A binder for this site must fit a surface with two chemistries: β-strands that mix hydrophobic and charged side chains, and an adjoining tail rich in proline and arginine. The target is a histone acetyltransferase Rv0428c-like SH3 domain-containing protein from Propionibacteriales, possibly one domain of it. All structures are models, and all effects on binding are predicted from them rather than measured.

Target: MQLTPAHLGERVVVRRILPGESGPSGGPAMTDVLGVLEEWGQDTIRVRRADGLLVEIALADAVSGKPIPPPPQPHRRRRPAPE

Starting binder: MTEEELWNELIDLMIKLQEEGDEEEIEEAKRVYHEMKRMGDEATRELLEEFKDWLEEAFGEEL

Structure prediction before any mutation:
Amino acid sequence: MQLTPAHLGERVVVRRILPGESGPSGGPAMTDVLGVLEEWGQDTIRVRRADGLLVEIALADAVSGKPIPPPPQPHRRRRPAPE
Amino acid sequence: MTEEELWNELIDLMIKLQEEGDEEEIEEAKRVYHEMKRMGDEATRELLEEFKDWLEEAFGEEL
Repeated sequence: MQLTPAHLGERVVVRRILPGESGPSGGPAMTDVLGVLEEWGQDTIRVRRADGLLVEIALADAVSGKPIPPPPQPHRRRRPAPE
Repeated sequence: MTEEELWNELIDLMIKLQEEGDEEEIEEAKRVYHEMKRMGDEATRELLEEFKDWLEEAFGEEL
């Protein structure tokens, strides 16, 4: 996992195992959780989703994680392809 | 590409396009999005919806 406590306060995505659920192939079910990394505890992290929900994820269940940027501003930043 | 590789590439493109993006990078982002959506992994559903909304609002694309 690429996330560390240094990412506190940053927007992240965490792929986590869903406890007690099975995925399509019989392994554990997983889902991606997007939001702001608000807490880094001893055994858990907490991610605040955009709808305000605080999701607690056991570190043992966190398969992958990366920081992600906030959504872009409504103003477009498009540049033409190099000629 | 595996689903994991596509997942990472999608996020890297999101980061890159936040600062600047050209048409080739935008088209690559669309390709990665459609490939991941074709795979139909429920785990990525919310990430893909956000990326879709982001790309459409930022660049006027239709996905």

The binder has 63 residues and three helices. Each mutant is compared with the parent, the best design so far. All changes are in the binder, and target residues are identified as such.

## Mutant 1: W7D, Q18V

In helix 1, W7 lies against target V13, R15, D32, S64 and K66 and hydrogen-bonds to that aspartate, while Q18 touches target P69. Predicted binding is much weaker. No reliable pose emerges, plausibly because aspartate cannot replace the broad indole ring and brings negative charge near target D32.

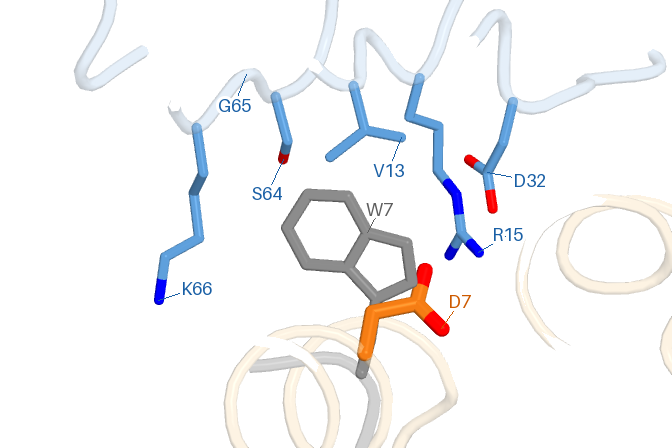
W7D overlaid on the parent's pose near target V13, R15, D32 and K66, with the old side chain gray, the new one orange and target residues blue. In every panel, a dashed line is a polar contact in that particular model; a bond that most other predictions lack is treated as absent in the text.

## Mutant 2: A43D, E46D

Loop residue A43 rests on target M30 and T31 and forms a backbone hydrogen bond with target D32; E46, in helix 3, pairs with target R49. The predicted effect is negative. D43 keeps only the methionine contact, and the shorter D46 loses the salt bridge. Either loss could be responsible.

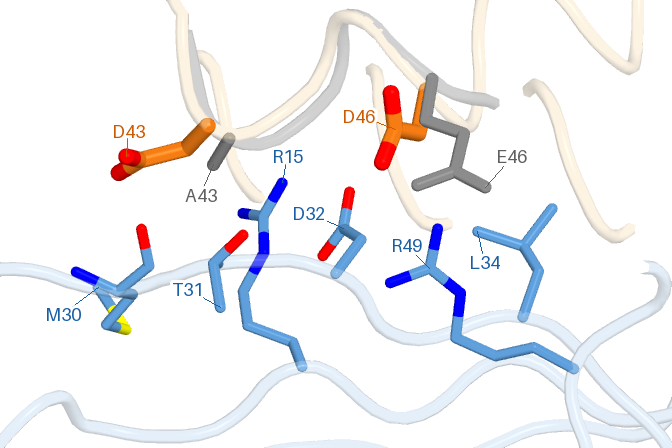
A43D and E46D with target M30, T31, D32 and R49.

## Mutant 3: L47I, E50R

Both helix 3 residues contact target L34, and E50 also forms a salt bridge with target R11. Predicted affinity is lower. The complex cannot be modelled with confidence, though repulsion between the new arginine and target R11 is a reasonable suspect.

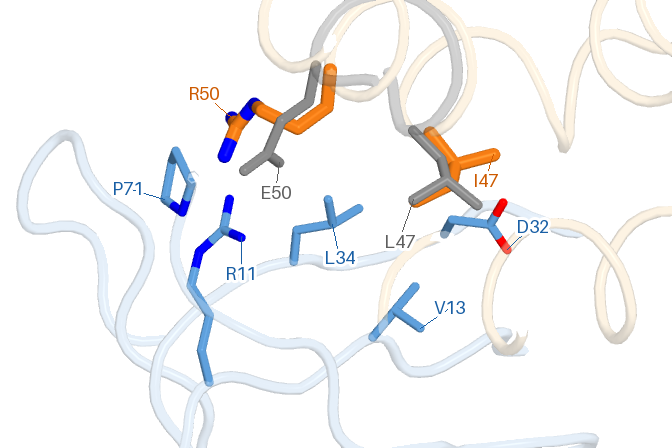
L47I and E50R with target R11, V13 and L34.

## Mutant 4: E3P, Q18Y, E61L

Near the binder's ends, E3 and E61 pair with target R15 and R78, respectively; Q18 touches target P69. The combination is predicted to be harmless. Both salt bridges disappear, while Y18 extends to target P70 and binder M14 reaches target I68. The bridges may matter little, or the added packing may offset them.

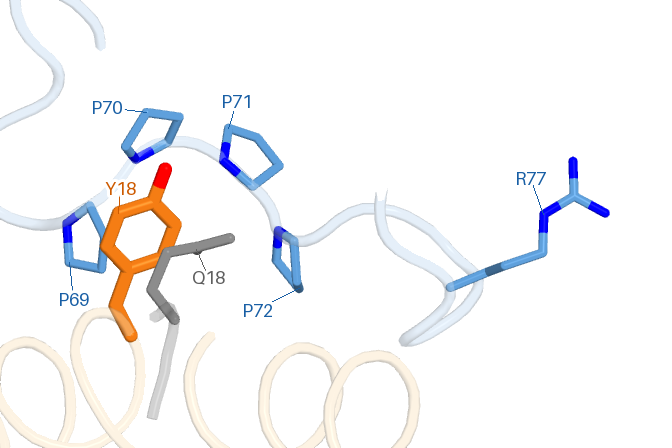
Q18Y with target P69, P70 and P72.

## Mutant 5: L47V, W54Y

Along helix 3, L47 meets target L34 and W54 meets target P72. Predicted binding is weaker. Both contacts survive and V47 also touches target D32, so the contacts do not explain the result.

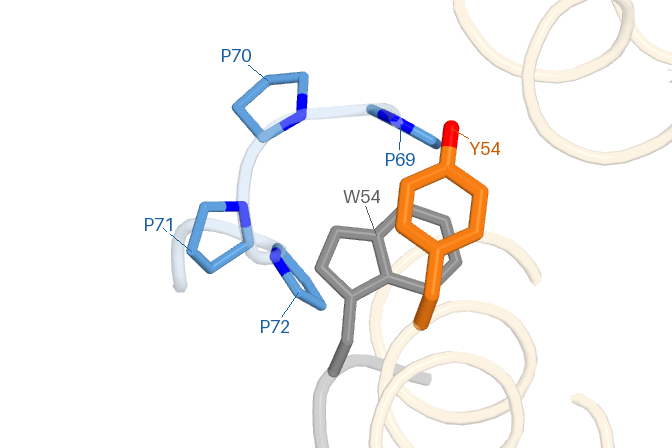
W54Y with target P69 through P72.

## Mutant 6: W7L, I15V, W54Y

W7 spans the target's strands, while I15 and W54 rest on target P69 and P72, respectively. These changes are predicted to be harmful. The proline contacts persist, but L7 only grazes target R15 and D32, and binder D12 loses its salt bridge to target K66. Leucine probably covers too little of the strands.

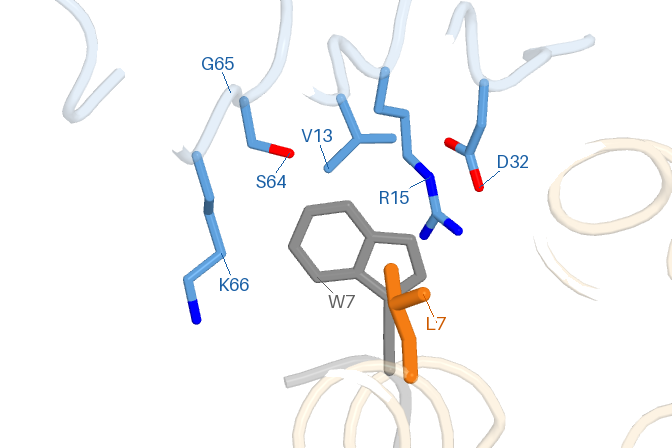
W7L with target V13, R15, D32 and K66.

## Mutant 7: W7D, G21Q, A43F

Besides replacing the tryptophan on the strands, this mutant alters loop residues G21 and A43, whose backbones bond to target R79 and D32, respectively. Predicted affinity is far lower. Again no dependable pose is found, which points to W7D without clearing the other changes.

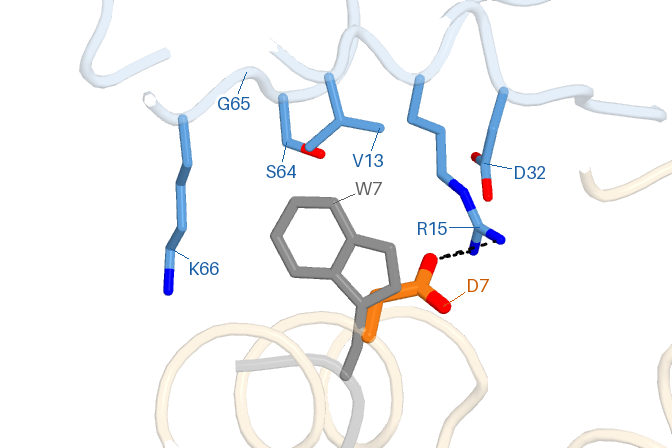
W7D with target V13, R15, D32 and S64.

## Mutant 8: A43G, E50Q, E61F

A43 lies along target M30 to D32, and E50 and E61 pair with target R11 and R78, respectively. Predicted binding is essentially unchanged. G43 keeps the backbone bond to target D32 and adds one to target T31, Q50 hydrogen-bonds to target R11, and F61 makes no lasting contact. A neutral polar partner apparently can serve that arginine.

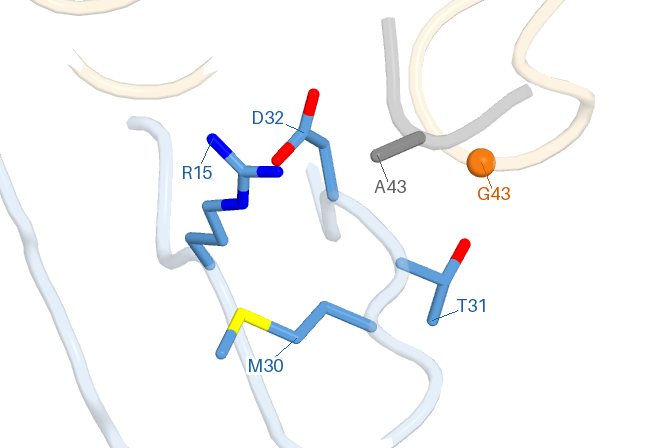
A43G with target M30, T31 and D32.

## Mutant 9: W7Y, Q18L, D41E

W7 covers the strands, Q18 touches target P69, and loop residue D41 has no stable partner. The predicted effect is negative. Y7 retains only target R15 and D32, and the binder's D12 salt bridge is lost, although L18 adds target P72 and E41 brushes target P24. Even another aromatic ring seems an incomplete substitute for indole.

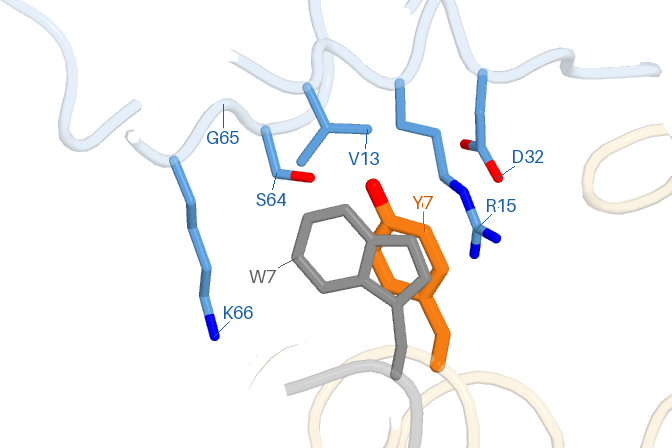
W7Y with target V13, R15, D32 and K66.

## Mutant 10: W7D, I26T, E61Q

W7 sits on the strands, whereas I26, in helix 2, and E61 both contact target R78. The set is predicted to be very harmful. As with the other W7D mutants, the pose is uncertain, making that shared change the likeliest cause.

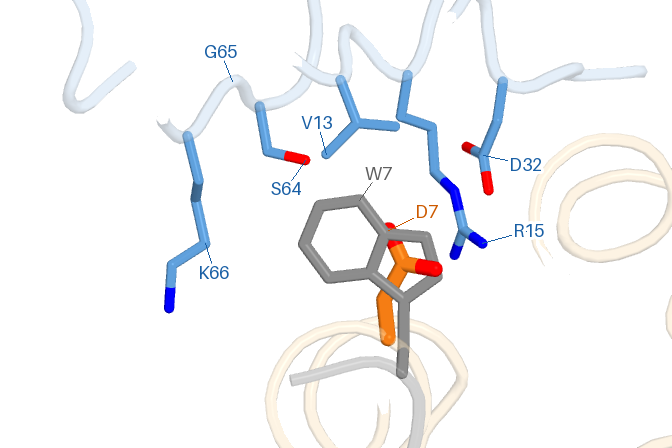
W7D with target V13, R15, D32 and K66.

## Mutant 11: M14W, I15M

These helix 1 neighbors both lean on target P69. Predicted affinity is higher, and the mutant becomes the parent. W14 and M15 each contact target I68 as well as P69, and binder W54 also reaches that proline. A larger ring and a longer, flexible chain probably cover this nonpolar stretch better, though their contributions cannot be separated.

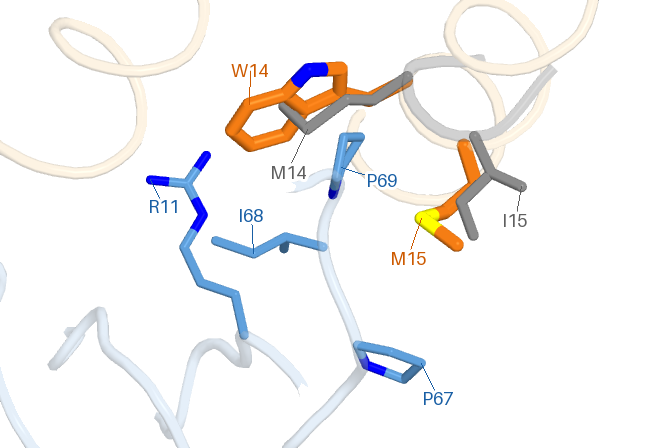
M14W and I15M with target I68 and P69.

## Mutant 12: I11E, E24D

I11, in helix 1, lies against target K66, and E24, in helix 2, grazes target A81. Predicted binding is weaker. E11 gains a salt bridge to the lysine, while D24 has no persistent contact. The ion pair may not repay the cost of placing charge among hydrophobic side chains.

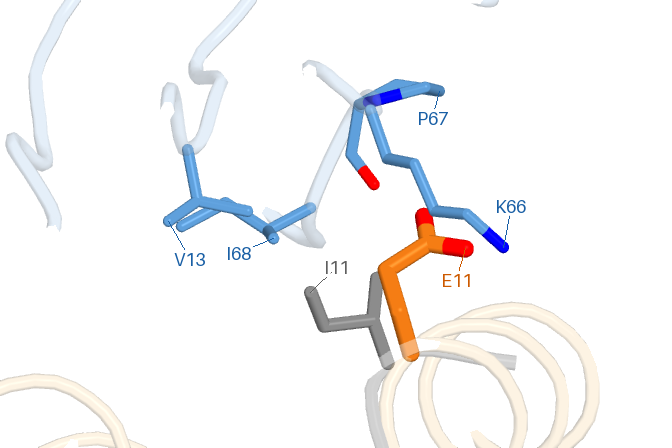
I11E with target V13, K66 and I68.

## Mutant 13: T2S, W14M, T44P

T2 has no stable partner, W14 covers target I68 and P69, and loop residue T44 skims target R15 and D32. The predicted effect is strongly negative. M14 loses the isoleucine contact, and binder A43 loses its backbone bond to target D32. Proline may distort the loop, compounding the loss of the ring.

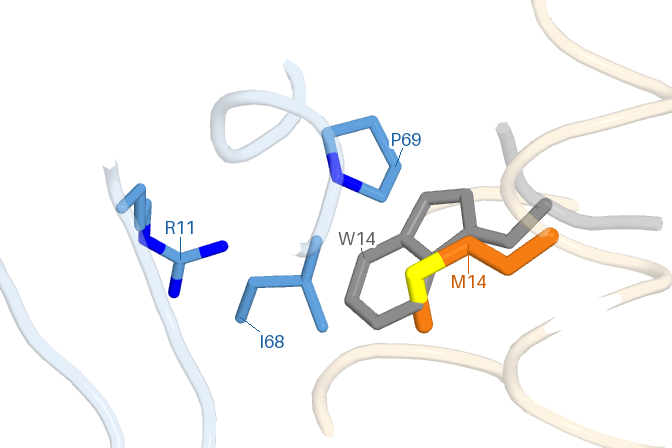
W14M with target R11, I68 and P69.

## Mutant 14: Q18N, E50D

Q18 touches target P69, and E50 contacts target R11 and L34. Shortening both is predicted to be helpful, and the pair is carried forward. N18 keeps the proline, and D50 keeps the salt bridge and the leucine contact. No new partner accounts for the gain; shorter side chains may simply lose less freedom on binding.

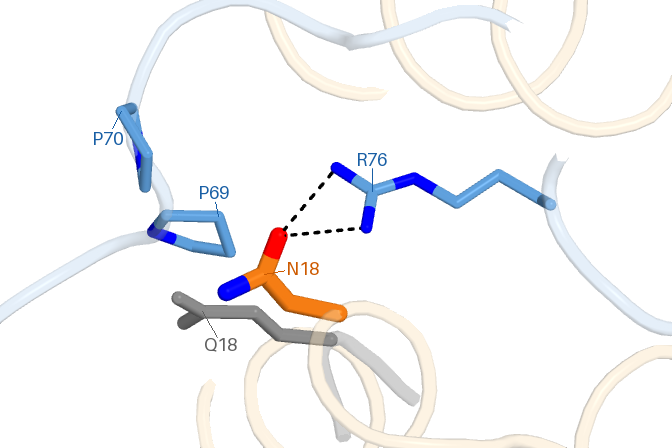
Q18N with target P69, P70 and R76.

## Mutant 15: E3V, A43F

E3 pairs with target R15, while A43 touches target M30 and bonds to the backbone of target D32. Predicted binding is much weaker. Binder E4 takes over the salt bridge, and F43 contacts target P24, A29 and M30 but loses the backbone bond. The bulky ring probably displaces the loop.

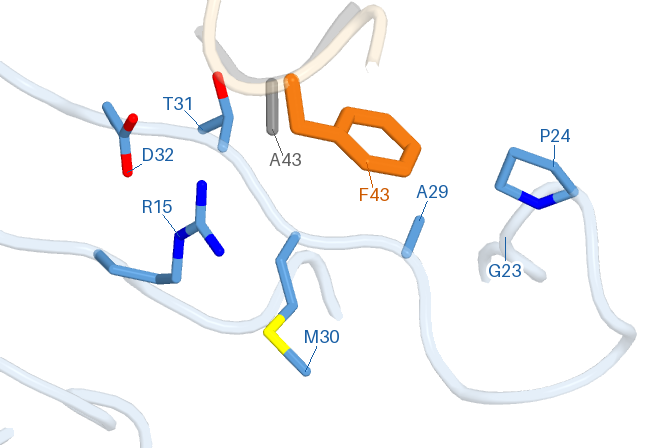
A43F with target P24, A29, M30 and D32.

## Mutant 16: E3H, I26V, A43V

E3 pairs with target R15, I26 now has no stable partner, and A43 sits beside target M30 and D32. Predicted affinity is lower. H3 only skims the arginine, while V43 keeps the backbone bond and adds target R15 and T31. Crowding by valine or the lost salt bridge could contribute.

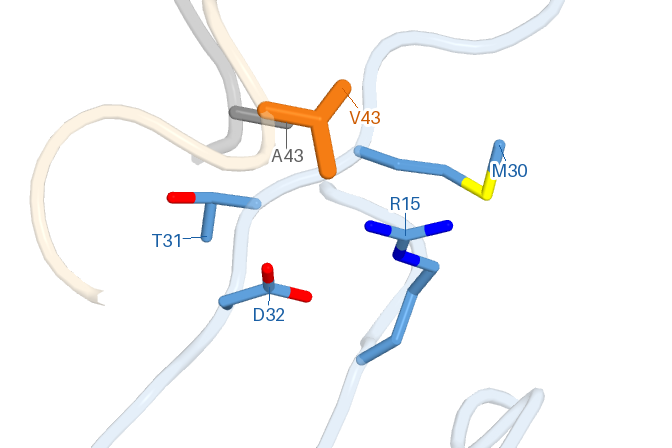
A43V with target R15, M30, T31 and D32.

## Mutant 17: E20P, L47T

Loop residue E20 makes no lasting contact, and L47 rests on target V13 and L34. The predicted effect is neutral, and the parent is retained. P20 stays unengaged, while T47 trades the hydrophobic contacts for a hydrogen bond to target D32, which may compensate.

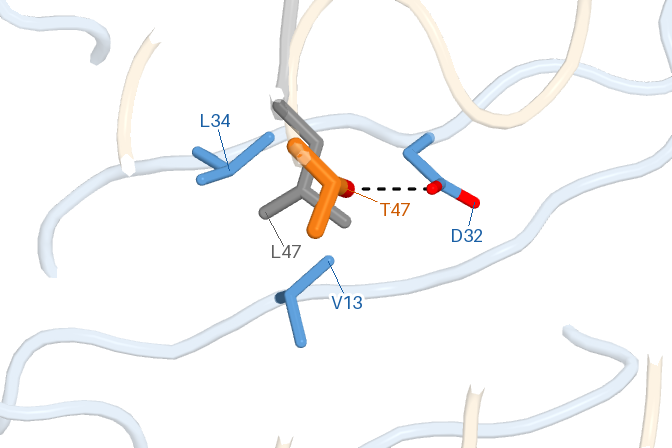
L47T with target V13, D32 and L34.

## Mutant 18: D41N, E46D, A58E

D41 has no stable partner, E46 pairs with target R49, and A58, late in helix 3, grazes target P72. The predicted effect is positive, and all three changes enter the parent. N41 and D46 hardly touch the target. E58 lies against target P72 and R78, forms a salt bridge and a backbone bond with that arginine, and hydrogen-bonds to the backbone of target Q73. It is the likeliest contributor, although not tested alone.

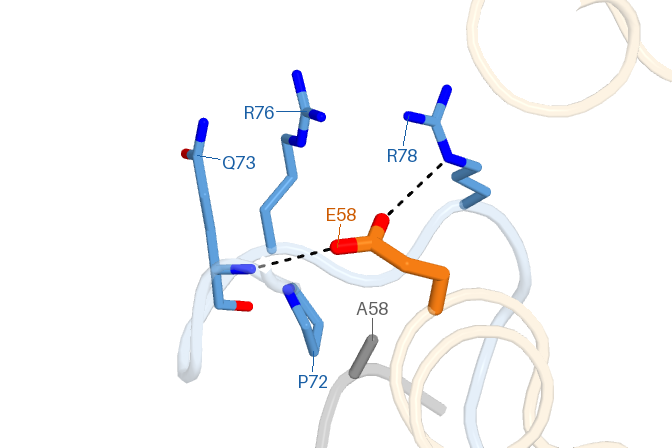
A58E with target P72, Q73 and R78.

## Mutant 19: A43E, L47V

A43 adjoins target M30 and D32, and L47 contacts target V13 and L34. The pair is predicted to be harmful. E43 keeps the backbone bond but shifts from target M30 to T31, and V47 exchanges target V13 for D32. Glutamate may sit poorly near that aspartate, and valine, unlike threonine, cannot offer it a side-chain hydrogen bond.

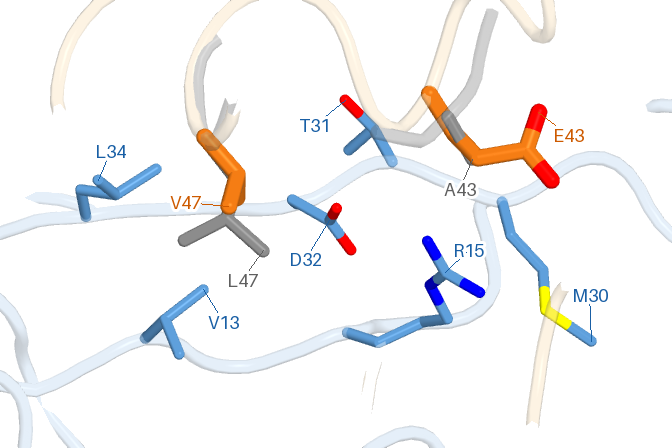
A43E and L47V with target V13, M30, D32 and L34.

## Final design

The best design is mutant 18, which carries M14W, I15M, Q18N, D41N, E46D, E50D and A58E. Its interface is modelled with confidence, and its predicted binding is much stronger than the starting binder's.

Final binder: MTEEELWNELIDLWMKLNEEGDEEEIEEAKRVYHEMKRMGNEATRDLLEDFKDWLEEEFGEEL

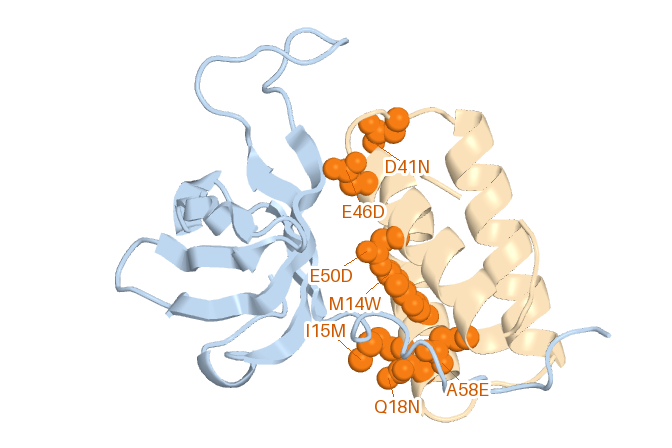
The final complex, with the target pale blue, the binder pale orange and side chains that differ from the start as orange spheres.

On the strands, the predictions favor tryptophan at binder position 7, covering target V13, R15, S64 and K66 and hydrogen-bonding to target D32. They favor a small residue at 43 that preserves the backbone bond to target D32, and isoleucine at 11. Leucine at 47 suits target V13 and L34, with threonine apparently tolerated. Position 50 suits an acidic or neutral polar partner for target R11.

Along the tail, they favor large nonpolar side chains at 14 and 15 against target I68 and P69, asparagine at 18, tryptophan at 54 among the prolines, and glutamate at 58 facing target R78.

They disfavor replacing W7, especially with aspartate, as well as bulky or acidic residues at 43, proline at 44, glutamate at 11 and arginine at 50. Because every mutant combines changes, these preferences remain inferences.